# Side-chain chemistry of a minibinder against tRNA-specific adenosine deaminase

This site on tRNA-specific adenosine deaminase from a Porticoccaceae bacterium posed a problem of mixed chemistry. Nonpolar side chains lay among acidic and basic ones across helices, strands and loops, so a binder had to cover greasy surface while accommodating charges of both signs.

Target sequence: MTNLNGNPLFMERAIELAEIARDIGEVPVGSVVVKENEIIGEGYNSCIRLSDPSAHAEMIALKNAAKFQRNYRLVDCDLYVTIEPCLMCYGAMIHARIKNLFFGADEPKAGVVKSNPILIDKINLNHKIKFSGGMMRERCACLMQKFFHARRKTKTMF

Starting minibinder, 83 residues: MSKKELKKLAKLLAKEYKYYQKYKKLGGDSNNPKAQKYFRLQFKYRDKFRKAKHKYLKLPDGGFVALRPSDPEFKEYMKLAKQ

Backbone model:
Amino acid sequence: MTNLNGNPLFMERAIELAEIARDIGEVPVGSVVVKENEIIGEGYNSCIRLSDPSAHAEMIALKNAAKFQRNYRLVDCDLYVTIEPCLMCYGAMIHARIKNLFFGADEPKAGVVKSNPILIDKINLNHKIKFSGGMMRERCACLMQKFFHARRKTKTMF
Amino acid sequence: MSKKELKKLAKLLAKEYKYYQKYKKLGGDSNNPKAQKYFRLQFKYRDKFRKAKHKYLKLPDGGFVALRPSDPEFKEYMKLAKQ
Repeated sequence: MTNLNGNPLFMERAIELAEIARDIGEVPVGSVVVKENEIIGEGYNSCIRLSDPSAHAEMIALKNAAKFQRNYRLVDCDLYVTIEPCLMCYGAMIHARIKNLFFGADEPKAGVVKSNPILIDKINLNHKIKFSGGMMRERCACLMQKFFHARRKTKTMF
Repeated sequence: MSKKELKKLAKLLAKEYKYYQKYKKLGGDSNNPKAQKYFRLQFKYRDKFRKAKHKYLKLPDGGFVALRPSDPEFKEYMKLAKQ
């Protein structure tokens, strides 16, 4: 039994955002930031369209939530993302003071929460994020697998 | 952006906000089928608003910053939606 109970409606929305990314030729990752049962920021992968190597779904969702709150500190906010976050996005969540992280599929190469925790375990961070993986794992993983299968031999994101 | 395009955006935002209020009134209960329905309707109209706004402004699609009821832009859209 996990220590955290996420709300599946918010992961469903993150999956819809991932499908938007897929439909425009981006890696299919979606993310939402939630406060008090309200989505206050959302994003989908946009690195190609924005010509921005940092335009991951989480980064966009955090930026939009911070604009909504008029504060870059997102205290008592939860973040939902369809795939395990990388080091960059995890660092941004720490700076934003995200309370809980819910993610769908694992990211074995770049994920830093479950897959490669030693990267963050060696650093004395001023904030701790509680996390739970595997929310709608199969749907989230299927989007990624289908995307990379369709792109044959092109390894653009993971 | 034309006056006609602004009015269309305003009507879409008003629909998104209507369903957001209905969802919120039910406490955001993910086990309540009516709350689930209103949640999905809210985001249906948000996506229509986002897509239309990016098309009219010829902006790249990258995400969406929700408008607060206290924002001047939100208030202007709500005024236009009543016309």

All structures were modeled, and every effect on binding was predicted rather than measured. Each candidate carried one new binder mutation and was compared with its parent, the best design so far.

## 1. R46D

R46D gave a far poorer predicted binder and was discarded. In the binder's second helix, R46 had formed a salt bridge with target E42. Aspartate would put a negative charge near that glutamate, but repulsion remained an inference because the candidate could not be placed reliably on the target.

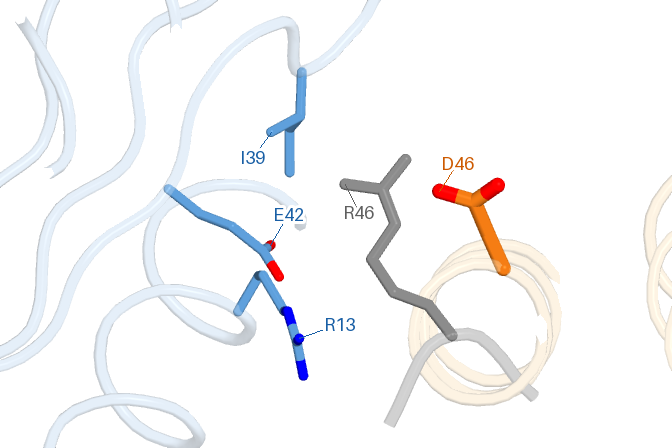
R46D laid onto the earlier design's pose, with the old side chain in gray, the new one in orange and target R13, I39 and E42 in blue. Here and below, any dashes link polar atoms that lie close in one sampled model; only those that persist from model to model count as bonds in the text.

## 2. F39L

Predicted affinity was lower with F39L. The phenylalanine, also in the second helix, had rested against target L9, F10, R13 and I39, whereas leucine reached only L9. The smaller side chain probably covered too little of this patch, despite new contacts from binder D61 and R68. F39 was retained.

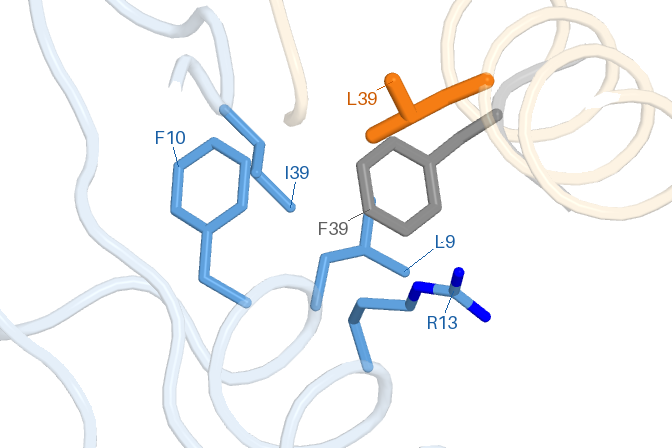
F39L beside target L9, F10, R13 and I39.

## 3. G62L

G62L left predicted affinity about the same and was not adopted. The loop glycine's backbone hydrogen bond to target S46 disappeared, and leucine only grazed target R49 and L50. Gains elsewhere, including a backbone hydrogen bond between binder D61 and target R49, may have compensated.

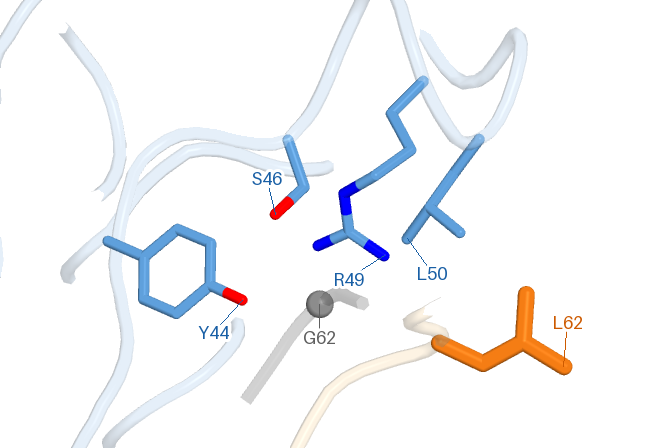
G62L with target Y44, S46, R49 and L50.

## 4. F64N

The F64N candidate was a comparable predicted binder and was set aside. This loop position lost its backbone hydrogen bond to target N64, and binder G62 lost its bond to target S46. A new salt bridge between binder K24 and target E38 possibly offset the losses.

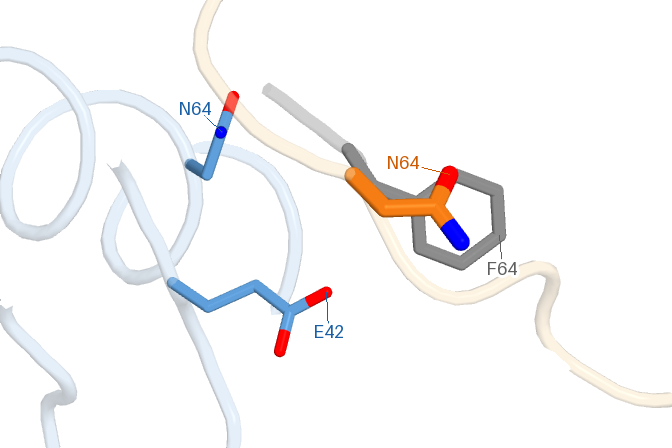
F64N near target E42 and N64.

## 5. D61A

With D61A, predicted affinity was essentially unchanged. The loop aspartate had hydrogen-bonded to target Y44, while alanine lay against target I24, apparently an even exchange of polar for nonpolar contact. The starting sequence remained the best design so far.

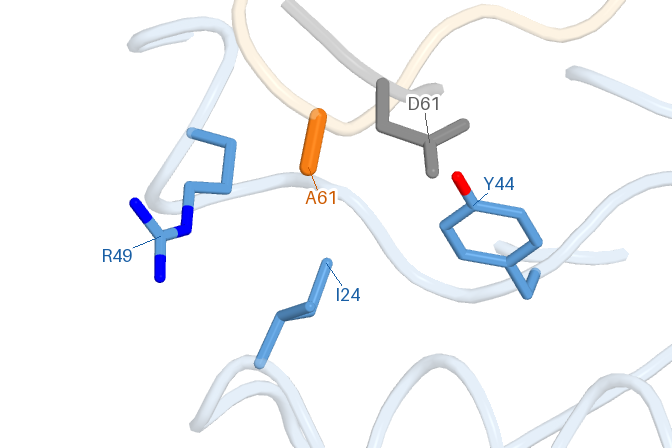
D61A among target I24, Y44 and R49.

## 6. G62V

G62V produced a better predicted binder and was carried forward. In place of glycine's backbone hydrogen bond to target S46, valine nestled against target S46, R49 and L50, and binder D61 gained a backbone hydrogen bond to target Y44. Since leucine had brought no benefit, valine's compact, branched shape probably mattered more than hydrophobicity alone.

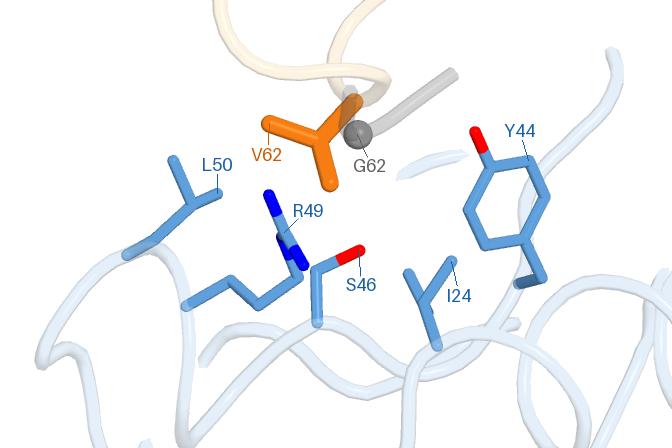
G62V with target I24, Y44, S46, R49 and L50.

## 7. D47L

Predicted affinity was much lower after D47L, which was rejected. From the second helix, D47 had formed a salt bridge with target R13, despite lying near the like-charged target E16. Leucine could not pair with arginine and merely brushed target I20. Binder V62 also lost its packing against target S46 and R49.

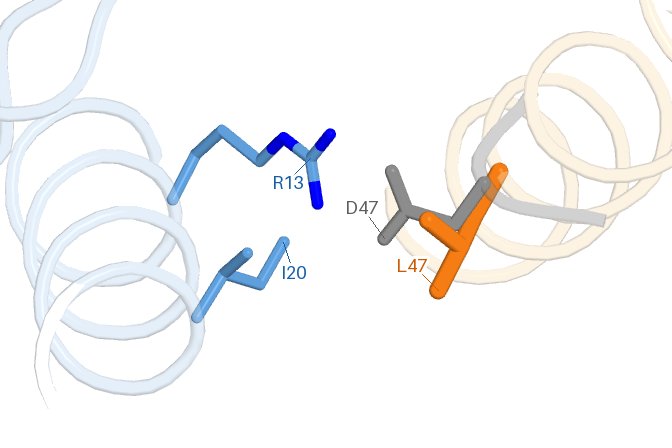
D47L beside target R13 and I20.

## 8. Q36Y

Q36Y made a poorer predicted binder and was dropped. Both side chains at this second-helix position leaned on target L9, but binder R40 switched its salt bridge from target E12 to E16. The bulky ring may have favored a less useful arrangement of the neighboring charges.

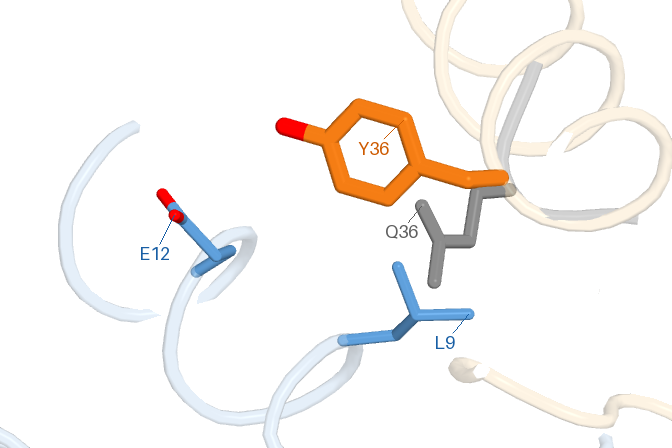
Q36Y near target L9 and E12.

## 9. G28T

Predicted affinity was higher with G28T, which joined G62V in the best design so far. This loop position sat at the fringe of the interface, where glycine had skimmed target N7 and N37 and threonine skimmed target E36 and N37. Such faint contacts did not explain the gain.

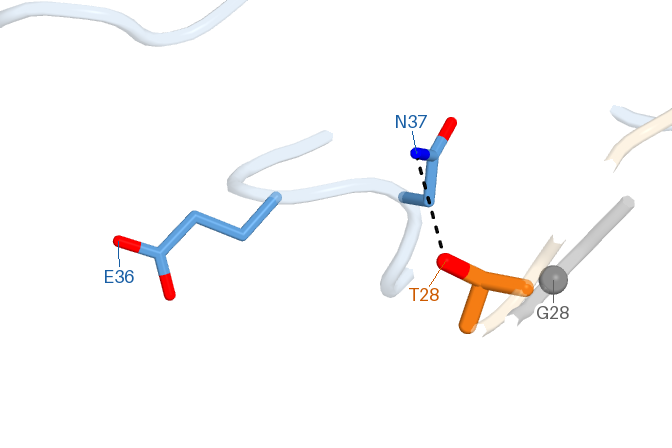
G28T alongside target E36 and N37.

## 10. Q36V

The Q36V candidate had lower predicted affinity, so glutamine stayed. Valine still met target L9, and the contacts offered no explanation. Its branching close to the backbone generally suits helices less well than glutamine's unbranched stem, which may have contributed. As with tyrosine, touching L9 was not sufficient.

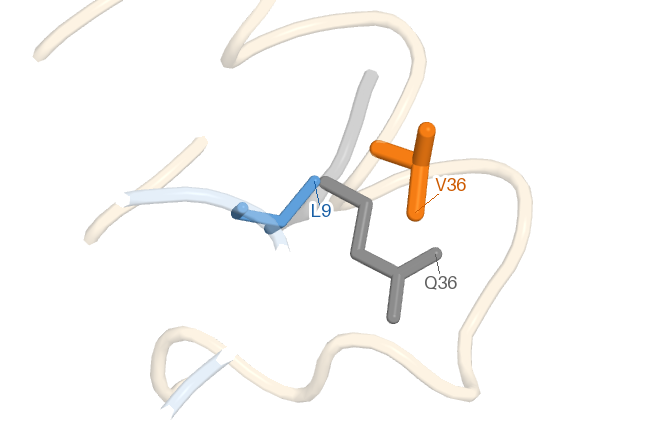
Q36V next to target L9.

## 11. P60V

P60V yielded a poorer predicted binder and was not kept. The loop proline had made no consistent target contact, whereas valine reached target R49, and binder V65 and A66 met target N64 and F68, respectively. However, binder R50 left target I20 and approached the positively charged target R13. That shift, or the loss of proline's rigidity, may have outweighed the added packing.

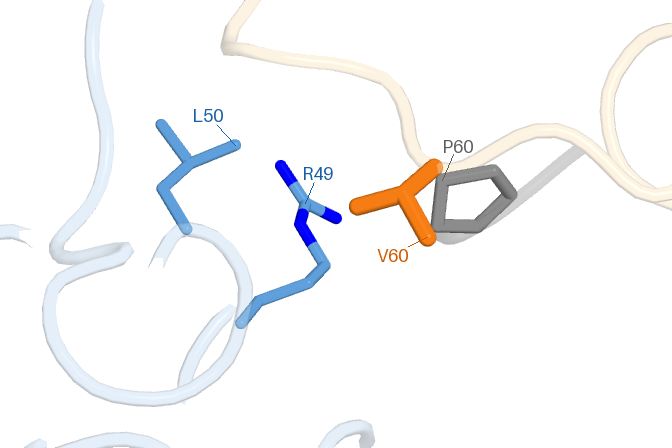
P60V with target R49 and L50.

## 12. D47S

With D47S, predicted affinity was far lower, and aspartate was retained. Serine hydrogen-bonded to target R13 in place of the salt bridge, while binder V62 lost its packing against target S46. Together with D47L, this suggested that the position needed a negative charge and that polarity alone could not substitute.

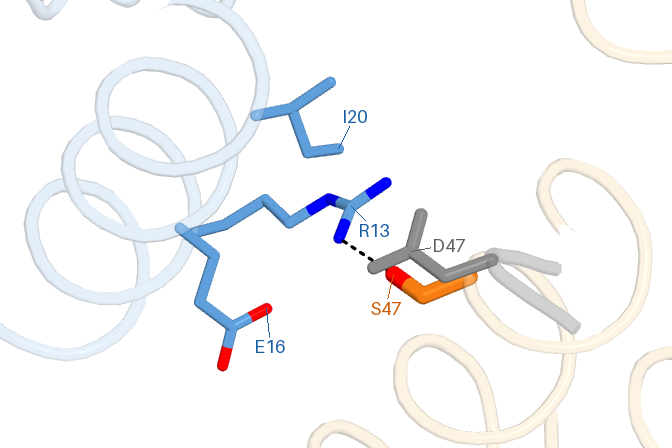
D47S among target R13, E16 and I20.

## 13. V62R

The V62R candidate was a much poorer predicted binder and was discarded. Arginine preserved valine's contact with target L50 but not those with S46 and R49. A long, positive side chain plausibly fitted badly beside the target's own arginine, where compact valine had sat closely.

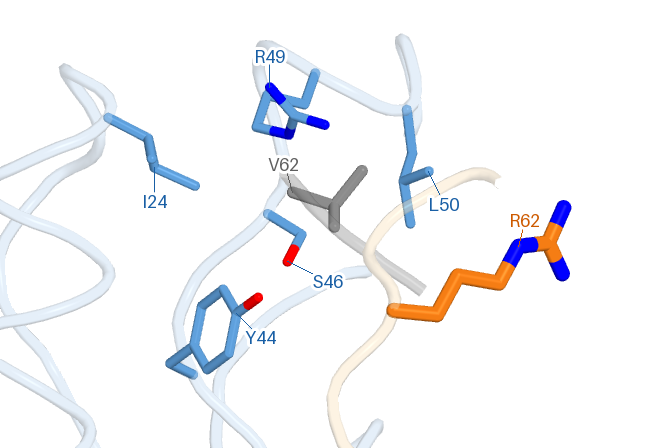
V62R with target I24, Y44, S46, R49 and L50.

## 14. R46D

R46D, now introduced alongside G28T and G62V, again gave far lower predicted affinity and was rejected. As before, replacing the salt-bridge partner of target E42 left no dependable model of the complex. The retained mutations evidently could not make up for the charge reversal.

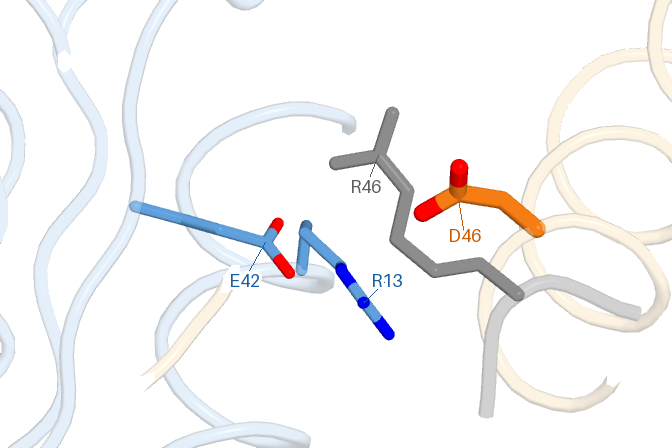
R46D near target R13 and E42.

## 15. F39L

Repeating F39L on the best design so far gave a far poorer predicted binder, so phenylalanine stayed. Leucine again kept target L9 while losing F10, R13 and I39, and binder F43 also came away from target E42. New contacts from binder D61 and F64 apparently could not replace the ring's broad coverage.

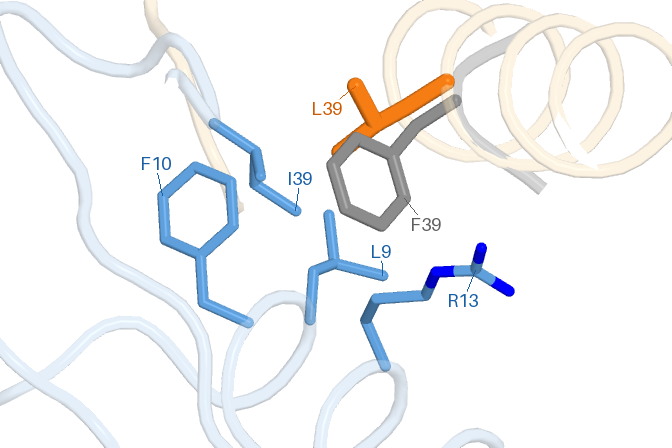
F39L facing target L9, F10, R13 and I39.

## 16. R46K

Predicted affinity was much lower with R46K, which was not adopted. Lysine preserved both the positive charge and the salt bridge to target E42, so the contacts did not account for the drop. One possibility was that arginine's reach and flat guanidinium group engaged the carboxylate more favorably.

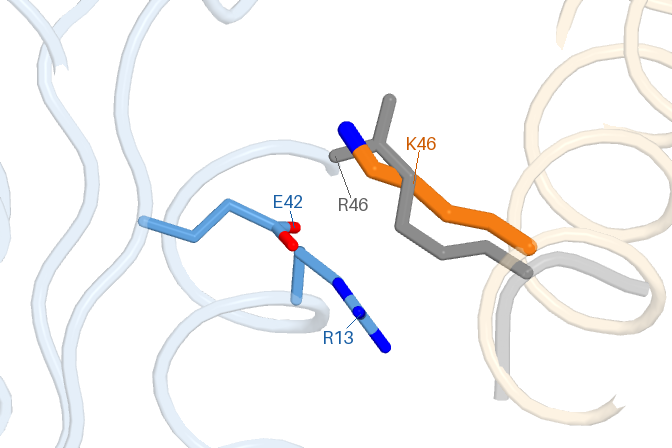
R46K beside target R13 and E42.

## 17. R50L

R50L resulted in a far poorer predicted binder and was discarded. The second-helix arginine had lain against target I20, but leucine, although nonpolar, found no lasting contact, perhaps because it was too short. Binder D61 also lost its backbone hydrogen bond to target Y44, and binder V62 withdrew from target S46 and R49.

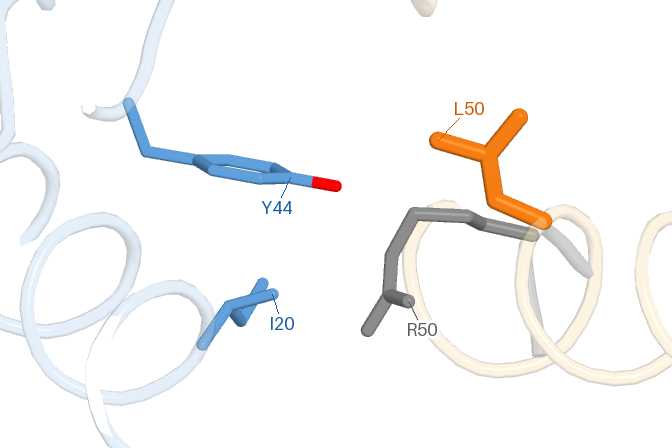
R50L with target I20 and Y44.

## The resulting design and the target's preferences

The best design overall combined G28T and G62V. It was a far better predicted binder than the starting design, and its interface was modeled with confidence.

Final sequence: MSKKELKKLAKLLAKEYKYYQKYKKLGTDSNNPKAQKYFRLQFKYRDKFRKAKHKYLKLPDVGFVALRPSDPEFKEYMKLAKQ

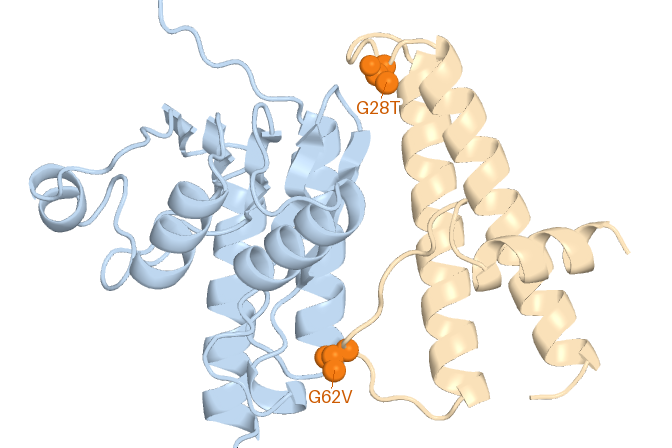
The final complex, with the target in pale blue, the binder in pale orange and the side chains introduced by G28T and G62V as orange spheres.

The predictions favored an interface carried by the binder's second helix. Its preferred side chains were a broad aromatic ring at position 39 over target L9, F10, R13 and I39, arginine at 46 opposite target E42, and a carboxylate at 47 opposite target R13. Arginine outperformed leucine at 50, beside target I20, and glutamine outperformed tyrosine and valine at 36. Binder Y20, Y23, R40, F43 and R68 also contacted the target, but their importance went untested.

In the binder's loops, the predictions favored compact valine at 62 against target S46, R49 and L50, proline at 60 and, for unclear reasons, threonine at 28. Positions 61 and 64 each tolerated the substitution tried in the starting design. The changes to avoid for predicted affinity were shrinking F39, neutralizing D47, shortening R50, placing arginine at 62, and replacing R46, even with the similarly charged lysine.